# Changing a minibinder against a peptidase S24/S26A/S26B/S26C domain-containing protein

The target was a peptidase S24/S26A/S26B/S26C domain-containing protein from Spirochaetota.

Target sequence: MKSYKVEGNCMSPLIRNGDIVIGAETPVKALRRGNIVICRQADKFIIHRLIRINSDAVFTLGDAFGQTPEKIRITDILGKVITVLRHNNHYKLTRFNELMSWSMVRTKNVIKKLLRYNRNEETKITL

Starting binder: QEALKGRSFRNKDGSSFEVIGPVESQNPDPPPIAYRATYADGDVRFYAAQSEAELDRDAARFRAAAQ

Nothing was measured in the laboratory; all structures and effects on binding are a model's predictions.

## F to Q at position 46

Changing F to Q at position 46, in the binder's fourth strand, was predicted to be strongly deleterious. F46 had nestled among target M1, I22, I82, T83, L85 and H90, with a hydrogen bond from its backbone to H90. The mutant could not be placed reliably on the target. A flexible, polar amide was probably a poor substitute for an aromatic ring on this largely hydrophobic patch. The starting binder remained the working design.

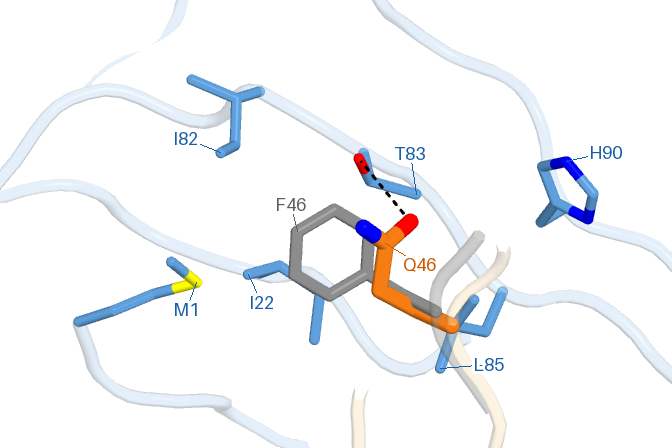
The change of F (gray) to Q (orange) at position 46, with target M1, I22, I82, T83, L85 and H90 in blue. Throughout, dashed lines are the polar contacts of just the one model drawn; the discussion ignores those that don't recur across predictions.

## E to D at position 24

The loop change of E to D at position 24 gave a predicted loss and was dropped. E24 had formed backbone-to-backbone hydrogen bonds with target S3 and K5 while resting against S3 and Y4. D24 kept those bonds but lay against target Y4 and F45, and binder S25 gained contact with target K5. Since charge and backbone pairing survived, the shorter side chain may have fitted less well.

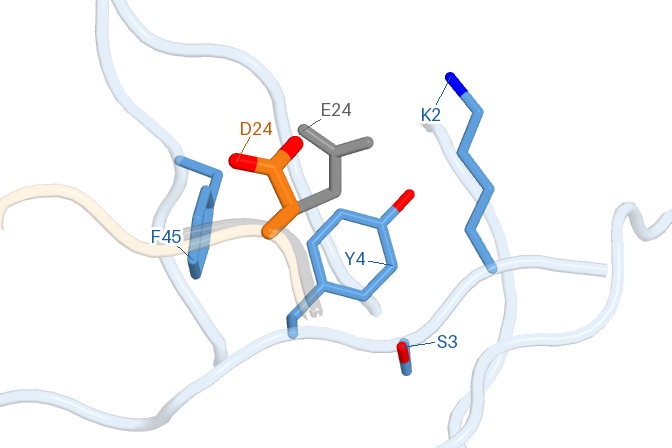
E to D at position 24, with target K2, S3, Y4 and F45.

## S to P at position 25

Changing S to P at position 25 was predicted to be neutral. In this loop, S25 had only grazed target K5, E7 and F45, and P25 grazed K5 alone. Binder E24 traded packing against target S3 for F45, binder R45 gained a hydrogen bond to target H90, and binder D43 lost its salt bridge to target K92. These shifts may have offset one another, and the working design kept its serine.

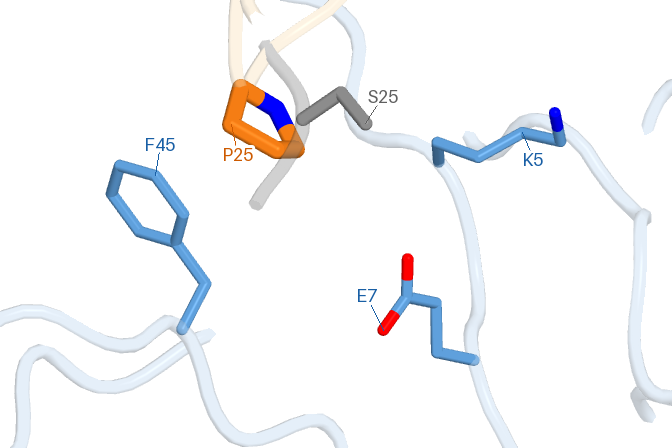
S to P at position 25, with target K5, E7 and F45.

## I to Q at position 20

The mutant with I to Q at position 20, in the second strand, was predicted to bind much more weakly. I20 had lain against target M1, K2 and I22, whereas glutamine left the binder without a trustworthy placement. The position appeared to need a hydrophobic side chain, whether to meet the target or to support the binder's own fold. I20 was retained.

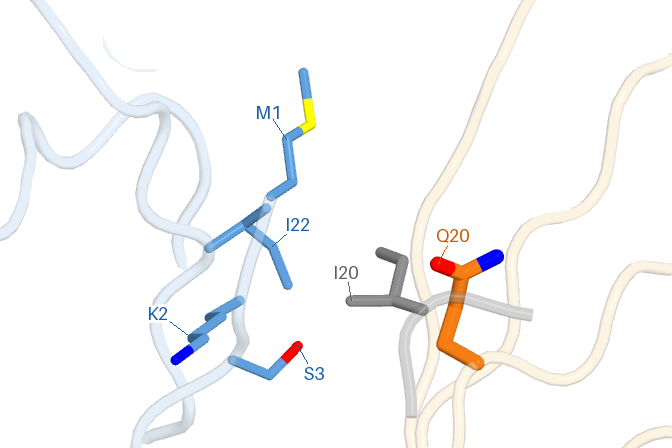
I to Q at position 20, with target M1, K2, S3 and I22.

## I to L at position 20

Changing I to L at position 20 left the score about level. Leucine merely brushed target M1, giving up isoleucine's closer fit against M1, K2 and I22. Taken with the glutamine mutant, this suggested that hydrophobic character mattered more here than those particular contacts. The change was not adopted.

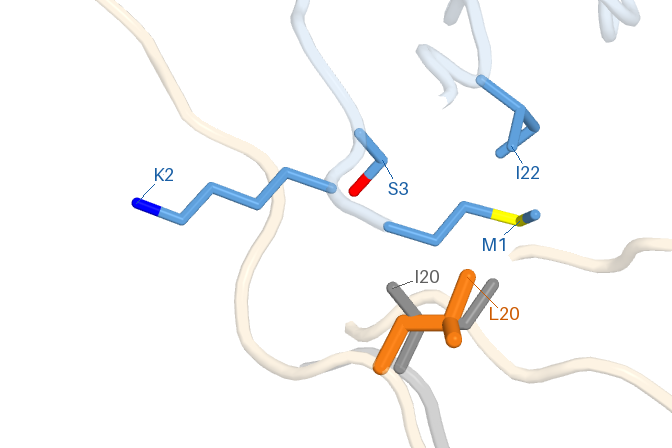
I to L at position 20, with target M1, K2, S3 and I22.

## Q to P at position 26 and F to L at position 46

Combining Q to P at position 26 with F to L at position 46 produced a large predicted loss, and neither was kept. The loop residue Q26 had contacted target E7 and K44 and hydrogen-bonded to the backbone of target F45, while binder F46 had covered the hydrophobic patch. No dependable complex emerged for the mutant. Proline lacks a hydrogen-bonding side chain and leucine offers less surface than phenylalanine, so either or both could have been responsible.

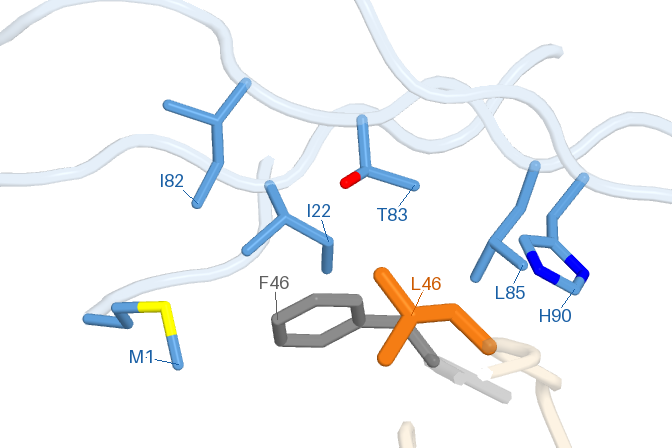
F to L at position 46, with target M1, I22, I82, T83, L85 and H90.

## I to T at position 20 and E to M at position 24

The mutant carrying I to T at position 20 and E to M at position 24 was far inferior by the score and was discarded. The original residues had both gripped the target's N-terminal stretch, between M1 and K5, but the new arrangement was too uncertain to interpret. Threonine kept isoleucine's branching while adding polarity, and methionine removed a negative charge. Their effects could not be separated.

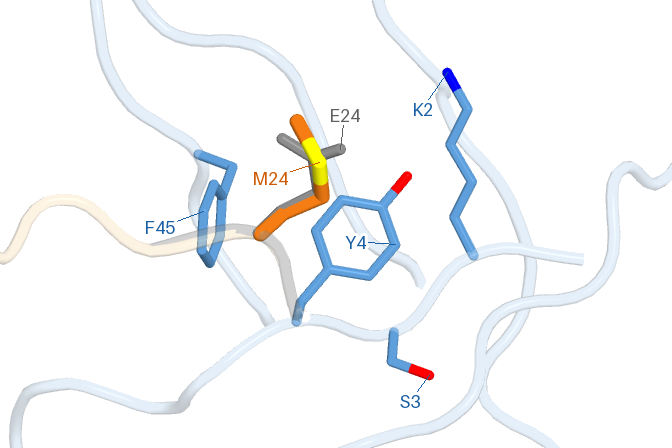
E to M at position 24, with target K2, S3, Y4 and F45.

## S to V at position 25 and F to L at position 46

Together, S to V at position 25 and F to L at position 46 were predicted to be strongly deleterious. S25 had hardly engaged the target, F46 had engaged it broadly, and the mutant had no convincing binding mode. Both mutants containing L46 had fared badly, which cast suspicion on the missing ring, although neither tested leucine alone. The working design stood.

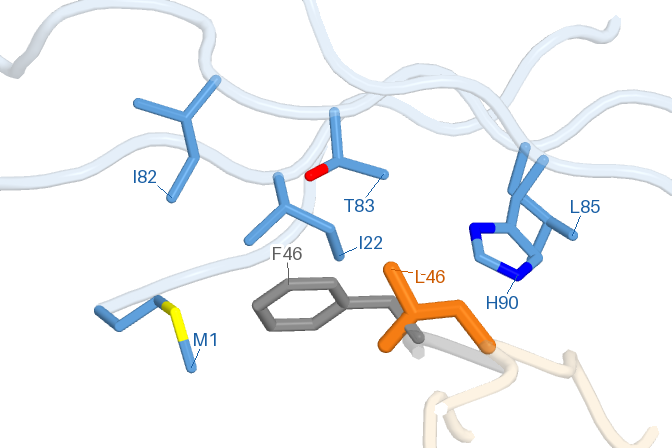
F to L at position 46, shown beside target M1, I22, I82, T83, L85 and H90.

## N to R at position 27

The loop change of N to R at position 27 was predicted to be neutral and was not carried forward. N27 had just reached target E7, and the longer arginine settled against it. Opposite charges might seem a natural match, but no salt bridge appeared, and the closer contact brought no evident advantage.

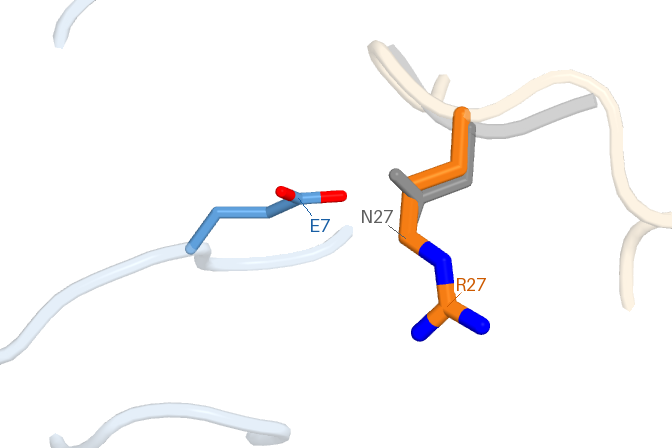
N to R at position 27, with target E7.

## E to T at position 24 and S to K at position 25

With E to T at position 24 and S to K at position 25, the binder was predicted to bind more weakly. E24 had paired with the backbone of target S3 and K5, while S25 had skimmed the surface nearby. Where the mutant sat was unclear. Making the loop more positive near target K5 may have been unfavorable, but neither change could be singled out, and both were dropped.

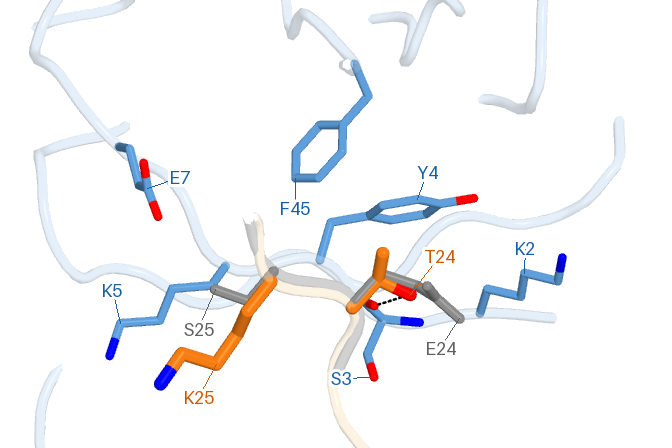
E to T at position 24 and S to K at position 25, with target K2, S3, Y4, K5, E7 and F45.

## F to E at position 46

Changing F to E at position 46 was inferior by the score. E46 still met target I22 and T83 and hydrogen-bonded to T83, but lost the ring's contacts with M1, I82, L85 and H90. Binder R36 came to rest on target M1. The new interactions apparently did not repay the loss of hydrophobic coverage, and F46 stayed.

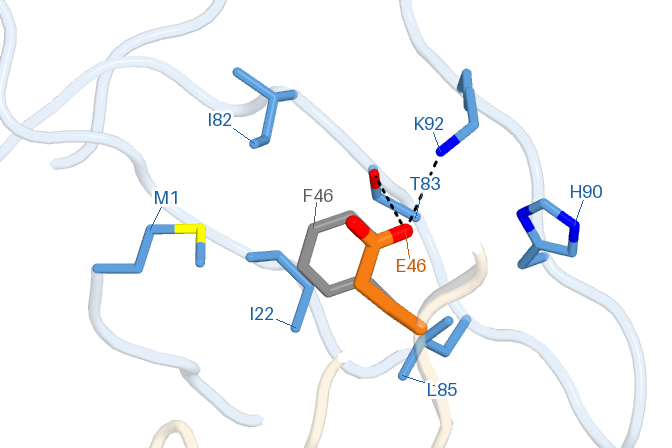
F to E at position 46, with target M1, I22, I82, T83, L85, H90 and K92.

## P to M at position 32

The mutant with P to M at position 32 scored about the same as the working design. This loop proline had leaned on target I20, and methionine reached both I20 and K5. Binder Q26 also gained packing against target F45, but binder D43 lost its salt bridge to target K92, and binder V44 its backbone hydrogen bond to the same lysine. The exchange seemed roughly even, and P32 remained.

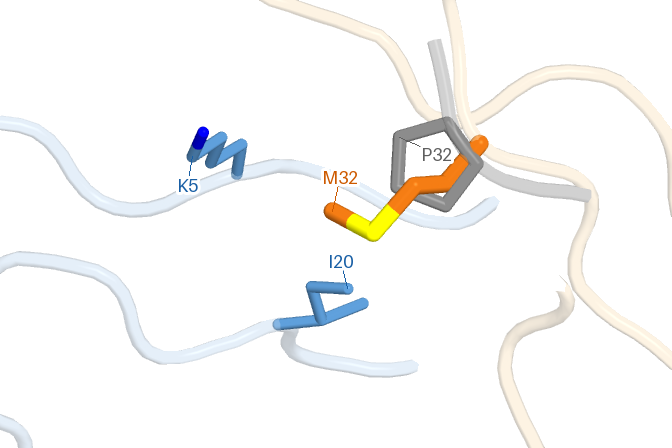
P to M at position 32, with target K5 and I20.

## P to Q at position 31

Changing P to Q at position 31 was predicted to be beneficial. P31, also in the loop, had made no lasting contact with the target. Q31 hydrogen-bonded to target K5, and binder S25 gained a hydrogen bond to target E7. An amide can accept a bond from lysine, and removing the rigid proline may also have let the loop adjust. This mutant became the working design.

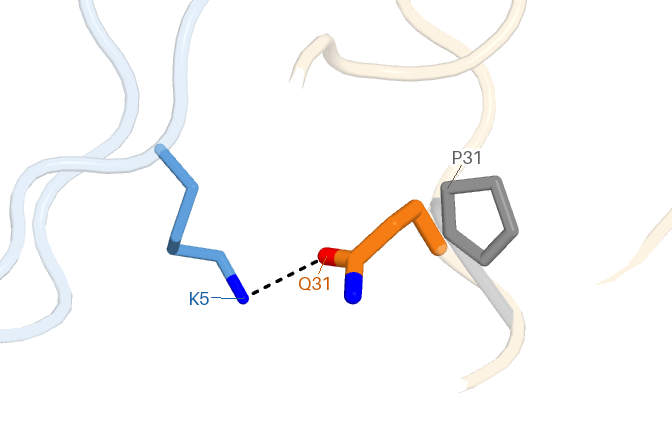
P to Q at position 31, with target K5.

## Q to N at position 26 and P to D at position 28

Adding Q to N at position 26 and P to D at position 28 gave a predicted gain. In the working design, Q26 had rested only against target K44. N26 met both K44 and F45 and hydrogen-bonded to the F45 backbone, while position 28 had no steady target contact before or after. Binder N27 gained a hydrogen bond to target E7, although binder I20 lost contact with target I22, and binder P32 with target I20.

The shorter amide, a loop reshaped by the loss of proline, or both might explain the gain. The two changes joined Q31 in the working design.

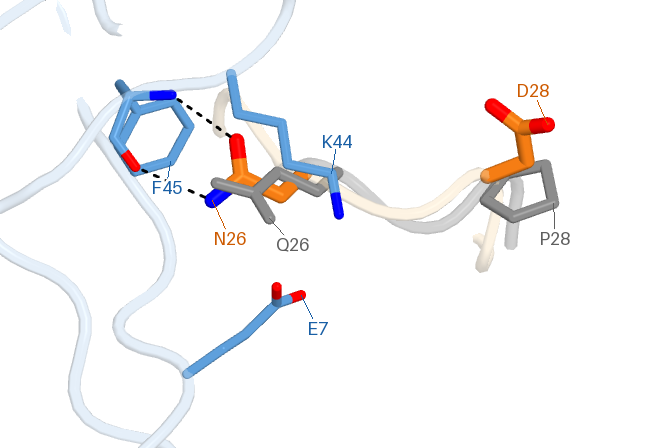
Q to N at position 26 and P to D at position 28, with target E7, K44 and F45.

## F to E at position 46, with the revised loop

On this new background, F to E at position 46 was predicted to be deleterious. F46 had covered target M1, I22, I82, T83 and L85, whereas E46 again reached only I22 and T83, with a hydrogen bond to the latter. Binder I20 regained contact with target I22. The revised loop evidently had not made a charged residue suitable for this patch, and F46 was kept.

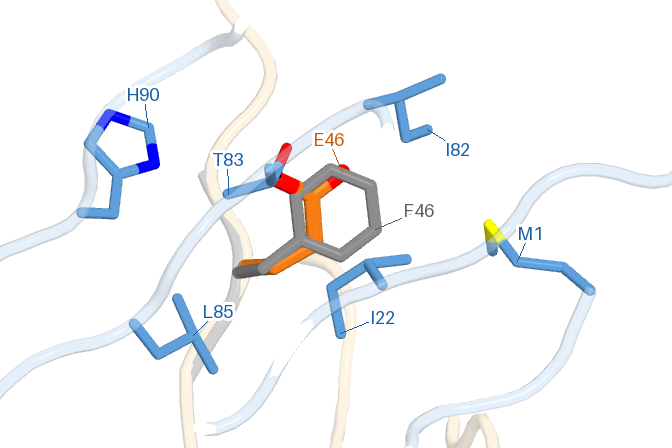
F to E at position 46, with target M1, I22, I82, T83, L85 and H90.

## D to E at position 29

Changing D to E at position 29 made little difference to the score. Neither loop residue held a steady contact with the target, so lengthening the side chain while preserving its charge probably had little to act on. The working design kept D29.

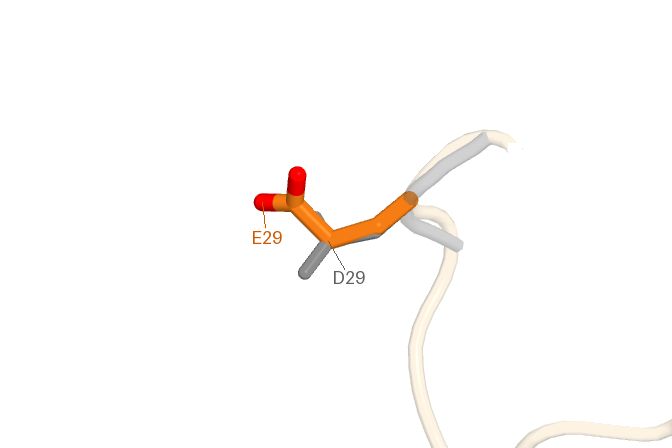
D to E at position 29, with no target residue close enough to be drawn.

## D to N at position 13

The change of D to N at position 13 was predicted to be neutral and was left out. It removed a charge from another loop while roughly preserving shape. Neither side chain engaged the target consistently, which suggested that this charge mattered little to the interface.

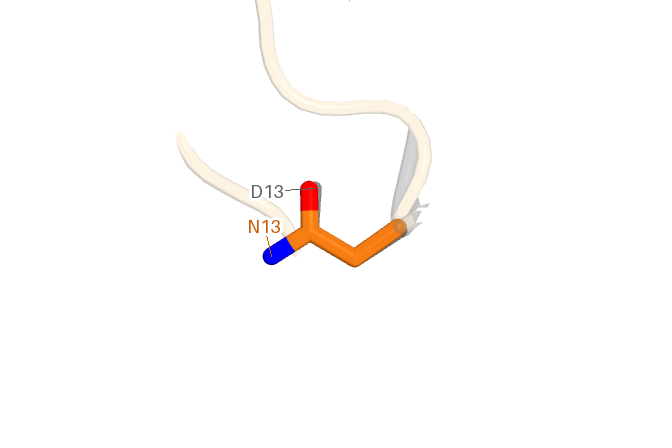
D to N at position 13, with no target residue near enough to show.

## P to R at position 22

The mutant with P to R at position 22, in the second strand, was superior by the score and became the working design. Both proline and arginine only brushed target S3, so direct contacts did not explain the result. Nearby, binder I20 recovered its contact with target I22. One possibility is that replacing proline, which lacks a backbone NH and often distorts strands, helped this strand sit better.

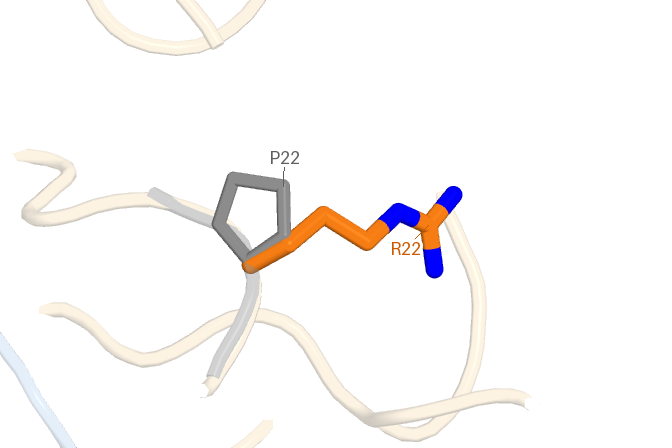
P to R at position 22, with no target residue close enough to be drawn.

## The final design

The best design carried P to R at position 22, Q to N at position 26, P to D at position 28 and P to Q at position 31. It was far superior to the starting binder by the score, and its interface was modelled with confidence.

Final binder: QEALKGRSFRNKDGSSFEVIGRVESNNDDPQPIAYRATYADGDVRFYAAQSEAELDRDAARFRAAAQ

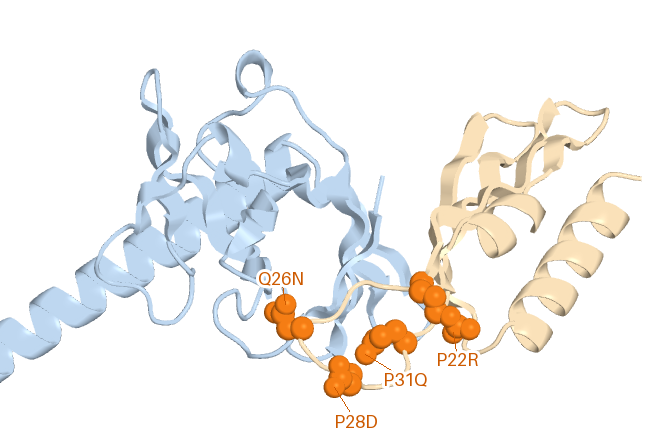
The whole final complex, with the target in pale blue, the binder in pale orange and side chains that differ from the start as orange spheres.

## What this target wants from a binder

The predictions favored an aromatic anchor at binder position 46, where phenylalanine covered target M1, I22, T83 and L85, with binder R36 and R45 meeting target M1 and H90, respectively. They also favored a hydrophobic residue at position 20, where isoleucine and leucine fared alike. Binder V23 lay against target S3, Y4, K5 and I20, though it was never varied. Beside it, position 24 paired with the target's backbone and did better as glutamate than as aspartate.

Further along the loop, the favored design used uncharged polar side chains: S25 and N27 for target E7, N26 for target K44 and F45, and Q31 for target K5. Every predicted gain included the removal of a proline, but replacing P32 or introducing P25 was neutral, so any benefit seemed to depend on position.

The predictions argued against glutamine or glutamate at position 46, glutamine at position 20 and shortening E24. Leucine at position 46 and threonine at position 20 were also suspect, although each was seen only alongside another change.